User: My target is a bacterial protein-L-isoaspartate O-methyltransferase. Where does my 79-residue minibinder sit on it?

Target: MPTLDFAVERQRMLAHIVTQAVCLTLRLGKAALDGRVLRALERVPRHEFLPPELRALAYADTALPADCGKTVSQPLIVALMSDLLGLQPGDRVLEIGTGMGYQTAVLAELGCEVCSVERIPALSRGAAERLEALGYEDRVELRIGDGRLGWPEQAPFDAIIATAAAEQVPPALVGQLRPGGRLVMPLGPPDAQQLVLGIKGIGRDAQGVVGALSWRVVLPVRFSLLEGE

Starting binder: SSIKKRVAYLMGEAVEYMEPENLEALLKIILEEKDFLEKYGFAPEENQEEIKKLLEDLLEAVKAGDKERFKEIVKEAIQ

Co-folded model of the target and the binder:
Amino acid sequence: MPTLDFAVERQRMLAHIVTQAVCLTLRLGKAALDGRVLRALERVPRHEFLPPELRALAYADTALPADCGKTVSQPLIVALMSDLLGLQPGDRVLEIGTGMGYQTAVLAELGCEVCSVERIPALSRGAAERLEALGYEDRVELRIGDGRLGWPEQAPFDAIIATAAAEQVPPALVGQLRPGGRLVMPLGPPDAQQLVLGIKGIGRDAQGVVGALSWRVVLPVRFSLLEGE
Amino acid sequence: SSIKKRVAYLMGEAVEYMEPENLEALLKIILEEKDFLEKYGFAPEENQEEIKKLLEDLLEAVKAGDKERFKEIVKEAIQ
Repeated sequence: MPTLDFAVERQRMLAHIVTQAVCLTLRLGKAALDGRVLRALERVPRHEFLPPELRALAYADTALPADCGKTVSQPLIVALMSDLLGLQPGDRVLEIGTGMGYQTAVLAELGCEVCSVERIPALSRGAAERLEALGYEDRVELRIGDGRLGWPEQAPFDAIIATAAAEQVPPALVGQLRPGGRLVMPLGPPDAQQLVLGIKGIGRDAQGVVGALSWRVVLPVRFSLLEGE
Repeated sequence: SSIKKRVAYLMGEAVEYMEPENLEALLKIILEEKDFLEKYGFAPEENQEEIKKLLEDLLEAVKAGDKERFKEIVKEAIQ
């Protein structure tokens, strides 16, 4: 196999993210992308989370095909979703859709305690192996299961991220989110999905509802659908 | 400009968290590859020179290992 210069390509990936983040800060509602997210993307070896035949493309700012007919999210989208969660080291994070484990590793690199649910056993086992080989296993727990049900035994969560789309937020995920917590996921039908940021209220909203989830649309996206069973 | 301030804020985050050699490489890529300044919307033409000057000054600071100077440049650009 030819030798790959991942150092140069990783910096090109970061250059793409940084330059596009300048244009996206208005959508983020903040002055800058979190520098800790930049550091996590600098540190996590994305090429280890891809099918071997795609390693040469690892650091292109694009989504890539993954095992089981799934995809590994575009690096910019991983950065954006990680930033929107407002994470702090030690936060408990529920991830719906482990996939190959790349987003999982980014969350772990940010210092989070990650509970990740994957419906497809082969994907979950592959992610577990990669996460262990790279030293992330102490911050990550994986479950094979229906992502729509969350992981109630480990709730409440400080933040929730879903990398599979639904037409509405599964009620279990709202229930398992801590008051004041954030949820990021794609919403909508396959051809009209929007990435949304939800924030769970601490108290009563204007309609008197305790712990209501307020929503903001961030940008159009396209993810696989969140499937049960 | 508003765009210059956003660039400065983002570079202020980068200098606190990225390794200096990686930040140097990132700045070189942005400055040397014309498409980044134009394609990714740093600025209209008149603002591009302002943004380019900022990034050049930041690159010189990181090459010198002068993190304090880097942060001063960021601070001035945000004002």

Model: The modelled site spans helical stretches at target Gln11 to Thr25 and Gly35 to Glu42, plus a loop between them. Every structure and outcome here is computed rather than measured. Target residues are always marked as such; the others are the binder's.

User: Which binds more tightly, the start or a candidate with Tyr17 to Trp and Asn22 to Gln?

Model: The start, by a wide predicted margin. Tyr17 rests against target Gly35, Arg36 and Arg39, and Asn22 hydrogen-bonds to target Glu42. The larger replacements may fit poorly, but the candidate cannot be placed reliably.

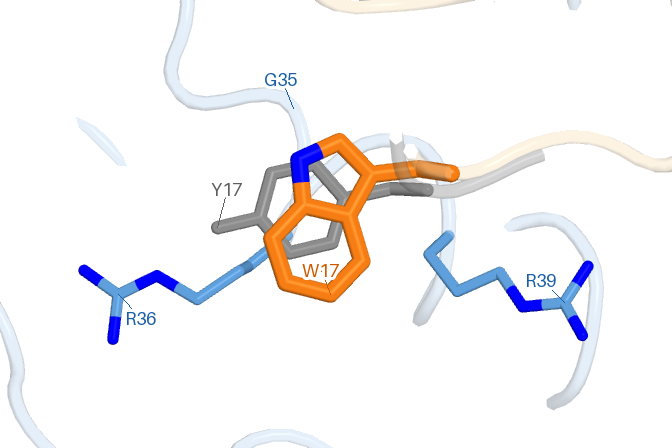
Tyr17 to Trp beside target Gly35, Arg36 and Arg39, with the old side chain gray, the new orange and the target blue. The close-ups each come from a single predicted structure, whose polar contacts are dashed; a bond that most other predictions lack is treated as absent in the text.

User: What's the effect of Met11 to Ile with Tyr40 to Ser?

Model: Strongly negative in the prediction, with no dependable binding arrangement. Met11 grazes target Val18, and Tyr40 covers target Thr19, which serine may be too short to reach.

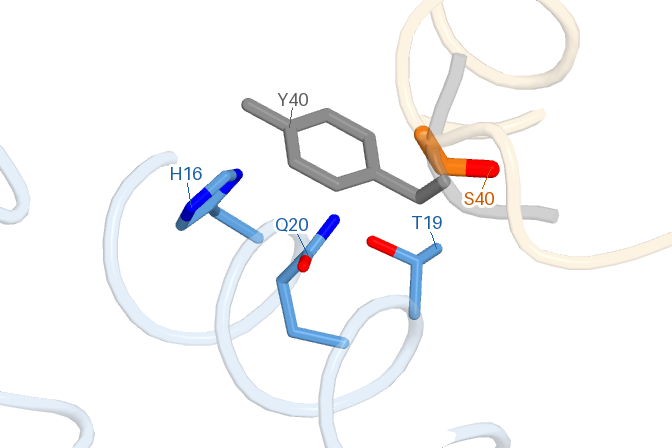
Tyr40 to Ser near target His16, Thr19 and Gln20.

User: Would ordering Tyr9 to Lys with Glu19 to Pro give me a better binder?

Model: No, a far worse one is predicted. Tyr9 lies against target Ala31, and loop residue Glu19 brushes target Glu42. Losing the ring or stiffening the loop could hurt, but the new contacts are uncertain.

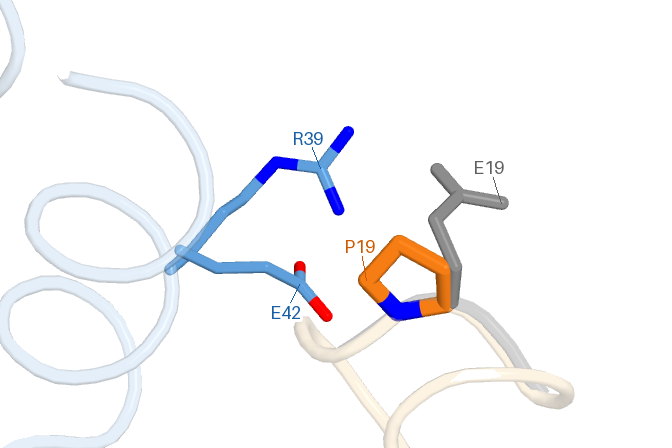
Glu19 to Pro, overlaid on the earlier pose, near target Arg39 and Glu42.

User: How does Tyr17 to Ile with Leu26 to Ile compare with the start?

Model: It is predicted to bind far better and becomes the best design so far. Ile17 keeps target Arg36 and Arg39, while Ile26 still meets target Leu14 and Ala15. Met11 now settles against target Val18. The branched side chains may seat the helices better, though neither swap is isolated.

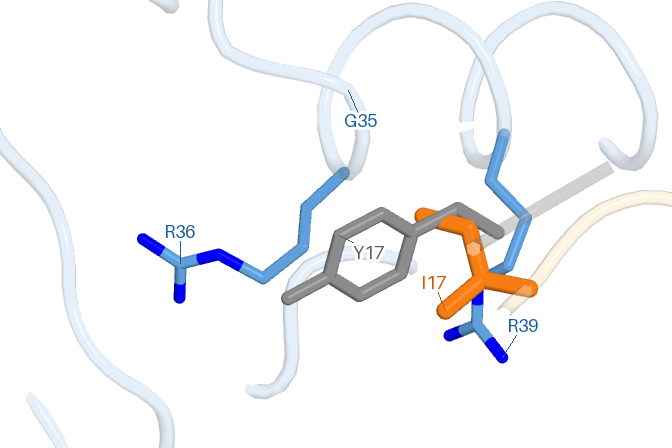
Tyr17 to Ile beside target Gly35, Arg36 and Arg39.

User: What's the effect of adding Ile17 to Asn and Met18 to Leu?

Model: Positive, as modelled, so both carry forward. Asn17 adds side-chain and backbone hydrogen bonds to target Arg39, and Leu18 retains contact with target Leu38 and Glu42. An amide plausibly suits that arginine, but either swap could be responsible.

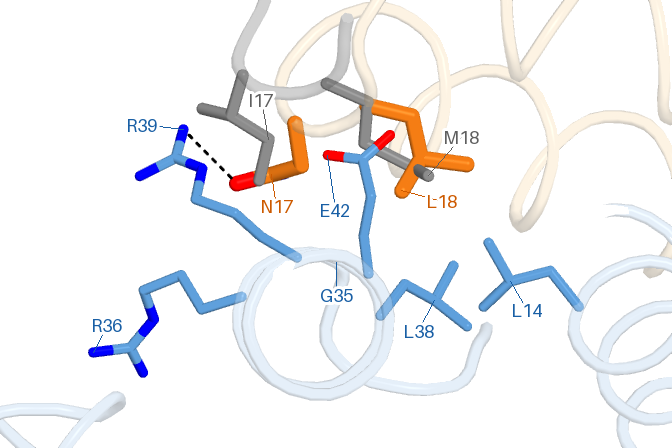
Ile17 to Asn and Met18 to Leu near target Leu38, Arg39 and Glu42.

User: Would Tyr9 to Met, Glu13 to Thr, Asn17 to Asp and Leu18 to Ile improve on that?

Model: No, predicted binding is worse. Met9 loses target Ala31, while Asp17 gives up the hydrogen bonds to target Arg39 and sits near target Asp34, which may repel it. Thr13 still bonds to the target backbone, and Ile18 stays packed.

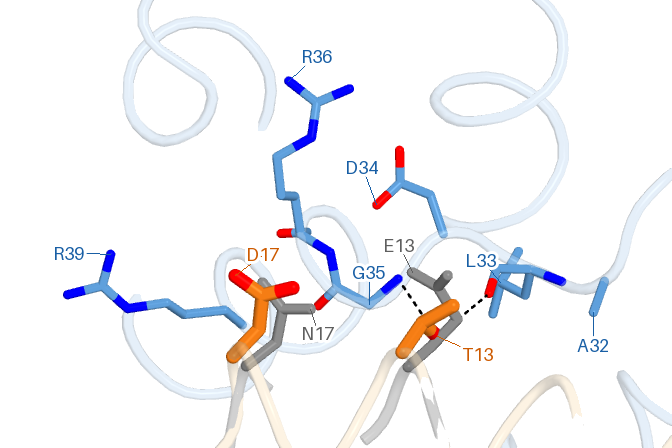
Asn17 to Asp and Glu13 to Thr around target Asp34, Gly35 and Arg39.

User: Which binds more tightly, Ile29 to Trp with Phe36 to Met, or the best design so far?

Model: The latter, by far, in the prediction. Trp29 trades target Gln11 for target His16, Met36 keeps phenylalanine's partners, and Glu33 loses its salt bridge to target Arg12. The bulky indole may disturb that pairing.

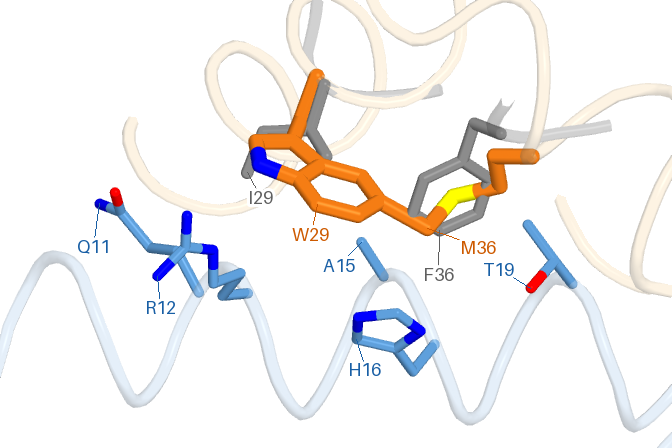
Ile29 to Trp and Phe36 to Met against target Arg12, Ala15 and His16.

User: What's the effect of Arg6 to Ile, Asn17 to Ser, Phe36 to Met and Tyr40 to Leu?

Model: Negative, as computed. Hydrogen bonds disappear between Arg6 and the target Lys30 backbone, Asn17 and target Arg39, and Tyr40 and target His16. Ile6 and Leu40 both reach target Val22, but that hydrophobic packing apparently fails to compensate.

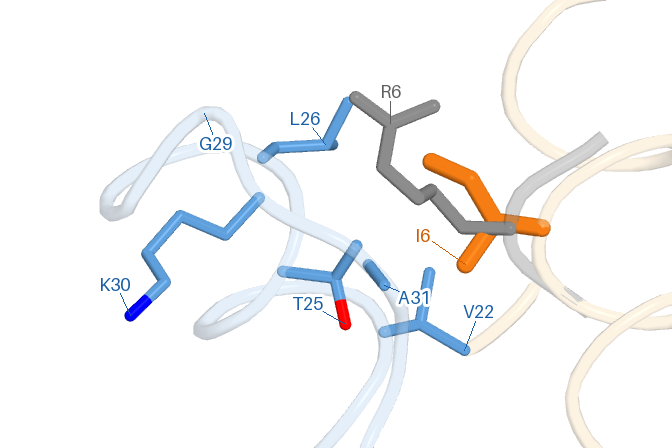
Arg6 to Ile near target Val22, Thr25 and Lys30.

User: Would ordering Leu10 to Gln, Asn17 to Tyr, Tyr40 to Phe and Ile51 to Val give me a better binder?

Model: Yes, a better one is predicted, and all four carry forward. Gln10 keeps leucine's contact with the target loop and adds a hydrogen bond to the target Leu33 backbone. Phe40 shifts from target His16 and Gln20 to target Thr19 and Val22, a plausible home for a nonpolar ring. Tyr17 packs without asparagine's hydrogen bonds, and position 51 has no lasting target contact. Individual contributions remain unresolved.

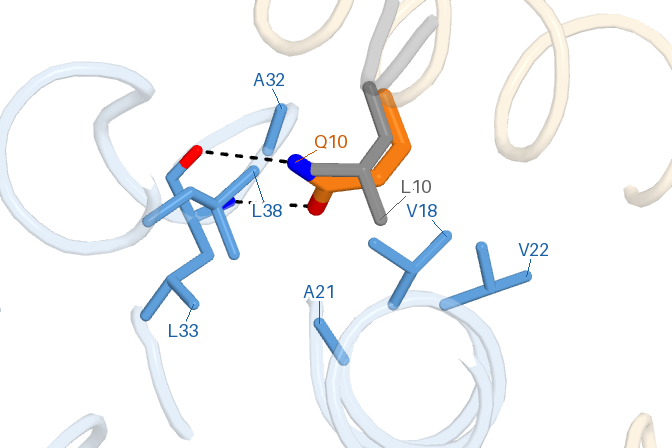
Leu10 to Gln among target Val18, Val22, Ala32 and Leu33.

User: Compare that with Glu13 to Ile, Tyr17 to Phe, Glu21 to Ile and Ile26 to Val. Which binds more tightly?

Model: The best design so far, as modelled. Ile13 cannot make glutamate's hydrogen bond to the target Gly35 backbone, a possible cause. The other three keep their partners, although Val26 offers less bulk.

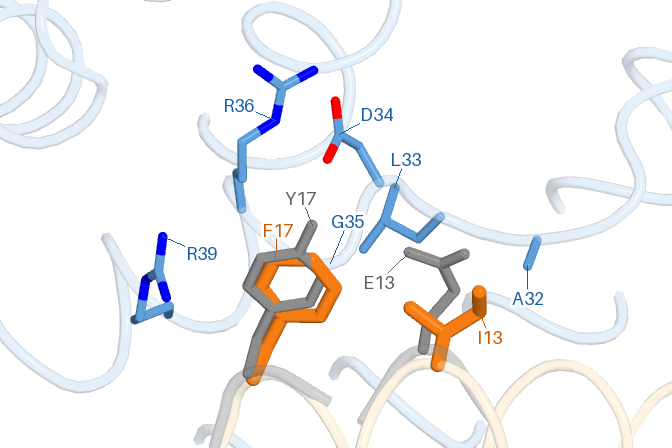
Tyr17 to Phe and Glu13 to Ile near target Asp34, Gly35 and Arg39.

User: What's the effect of Gln10 to Arg, Met11 to Ala, Glu13 to Val and Asn22 to Leu?

Model: Strongly negative by prediction, with no trustworthy placement. The swaps replace hydrogen-bonding partners of target Leu33, Gly35, Gln11 and Glu42, and shorten the side chain touching target Val18. That probably removes too many anchors together.

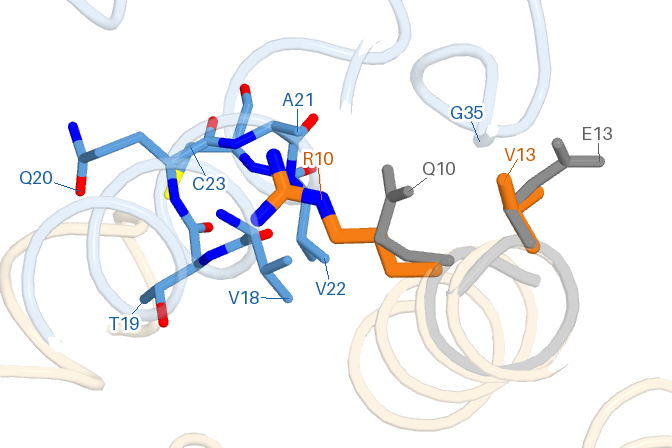
Gln10 to Arg and Glu13 to Val, overlaid on the earlier pose, near target Val18, Val22 and Gly35.

User: Would Ala14 to Tyr with Glu19 to Lys give me a better binder?

Model: No, a worse one is expected. Ala14 only skims target Leu38, whereas Tyr14 presses against target Val18, Gly35 and Leu38. Gln10 loses its hold on target Leu33, suggesting crowding. Lys19 removes a like-charge pairing with target Glu42, but any benefit seems outweighed.

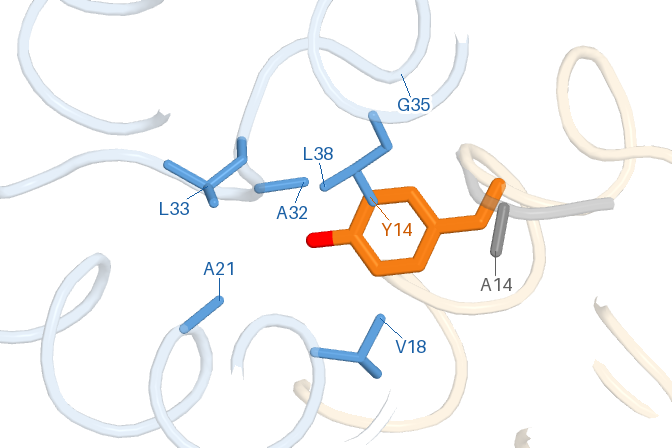
Ala14 to Tyr among target Val18, Leu33 and Leu38.

User: Which binds more tightly, Tyr17 to Asn with Asp35 to Phe, or the best design so far?

Model: Neither; their predictions look equivalent, so the swaps are not kept. Asn17 hydrogen-bonds to target Arg39, and Phe35 reaches target Ala15 and His16, where aspartate has no stable contact. Losing the Glu33 salt bridge may offset those gains.

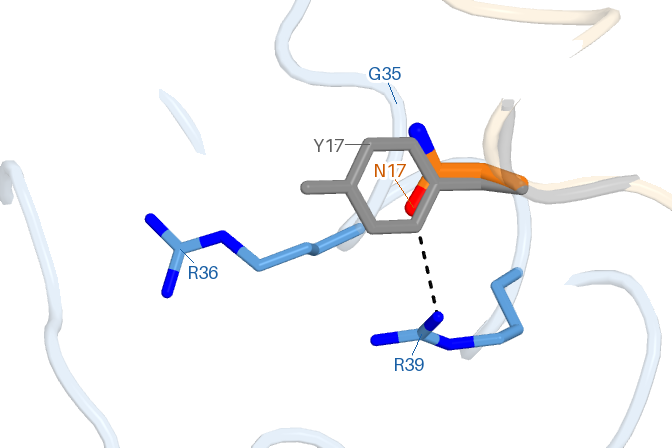
Tyr17 to Asn beside target Gly35, Arg36 and Arg39.

User: What's the effect of Tyr17 to Trp, Ile29 to Glu, Phe36 to Ser and Gly41 to Trp?

Model: Strongly negative, as computed, and the complex is poorly defined. Ile29 and Phe36 both cover target Ala15, so polar replacements probably strip away useful packing. The tryptophans also add bulk, one where Gly41 just reaches target Cys23.

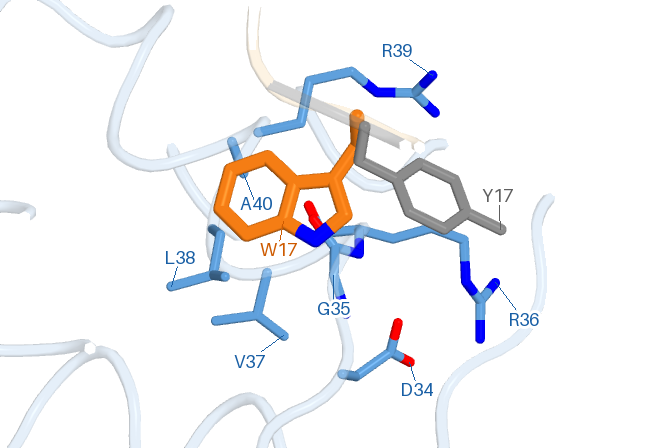
Tyr17 to Trp, overlaid on the earlier pose, near target Gly35, Arg36 and Arg39.

User: Would ordering Tyr17 to Met with Ile30 to Asn improve my binder?

Model: No, predicted binding is far worse. Met17 keeps tyrosine's partners, and Asn30 hydrogen-bonds to target Thr19, which isoleucine only brushes. These contacts don't explain the drop; perhaps Ile30 supports the binder's own core.

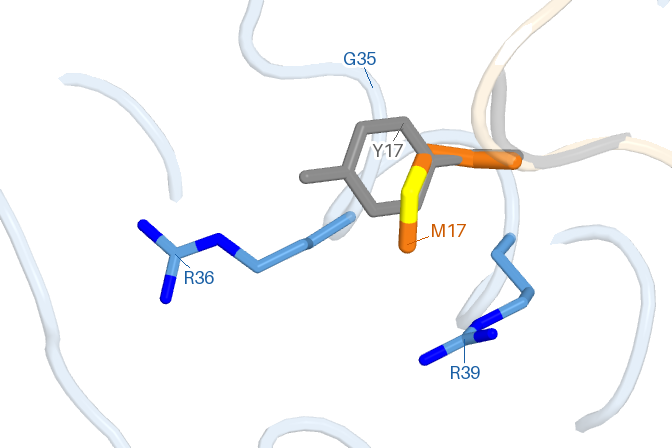
Tyr17 to Met beside target Gly35, Arg36 and Arg39.

User: How does Glu21 to Asn with Asn22 to Thr compare with the best design so far?

Model: They are predicted to bind about equally, so nothing changes. Position 21 remains marginal beside target Gln11. Thr22 loses asparagine's hydrogen bond to that residue but keeps one to target Glu42, which may suffice.

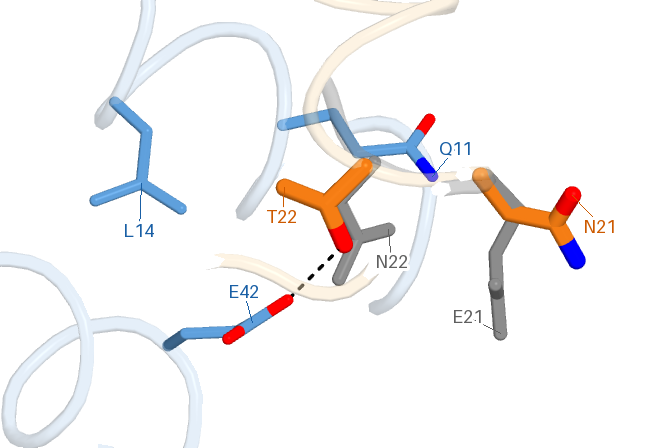
Asn22 to Thr and Glu21 to Asn near target Gln11 and Glu42.

User: What's the effect of Ala14 to Glu with Ile26 to Trp?

Model: Strongly negative in the prediction. Glu14 puts a charge against hydrophobic target Leu38, and Trp26 extends beyond target Leu14 and Ala15 to target Val18. Gln10, Glu13 and Leu18 each lose packing, suggesting that the added bulk wedges the surfaces apart.

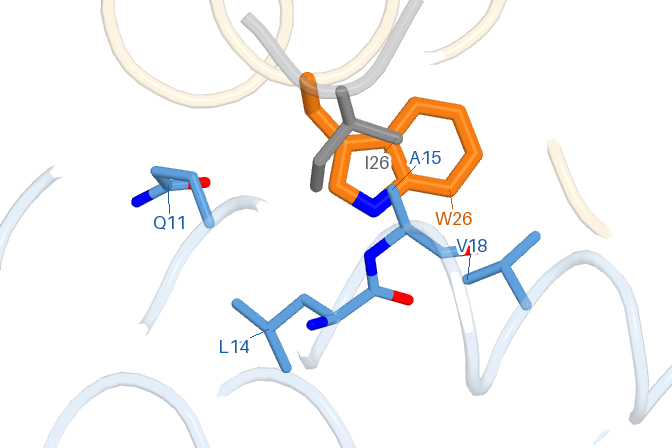
Ile26 to Trp against target Leu14, Ala15 and Val18.

User: Which candidate is best overall?

Model: The one differing from the start by Leu10 to Gln, Met18 to Leu, Leu26 to Ile, Tyr40 to Phe and Ile51 to Val. It is predicted to bind far better than the start, with a confidently modelled interface.

Final binder: SSIKKRVAYQMGEAVEYLEPENLEAILKIILEEKDFLEKFGFAPEENQEEVKKLLEDLLEAVKAGDKERFKEIVKEAIQ

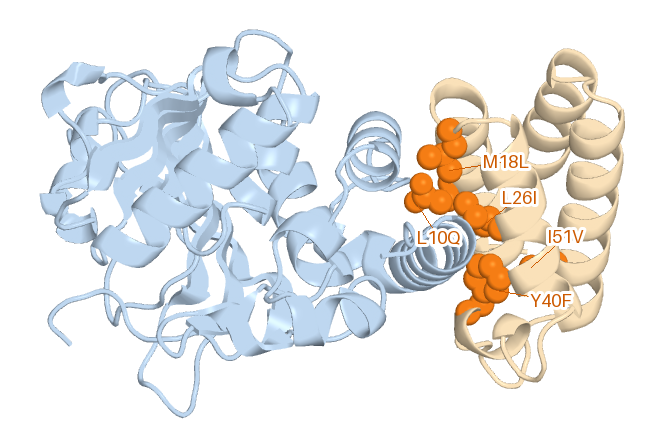
The final complex, with the target pale blue, the binder pale orange and side chains differing from the start as orange spheres.

User: What does this target want from a binder?

Model: The predictions favor a closely fitted hydrophobic face: Ile26, Ile29 and Phe36 around target Ala15, Met11 on target Val18, Leu18 on target Leu38, and Phe40 on target Thr19 and Val22. Around it, they favor polar anchors: Gln10 and Glu13 bonding to the backbone of target Leu33 and Gly35, Asn or Thr at 22 facing target Glu42, and Glu33 pairing with target Arg12. Position 17 seems adaptable, since Ile, Asn and Tyr each appear in improved candidates.

They disfavor candidates that enlarge Ala14, put Trp at 17, 26 or 29, make Glu13 hydrophobic, or place small polar or acidic side chains at 29, 30, 36 or 40. Because every candidate combines swaps, each of these preferences is an inference.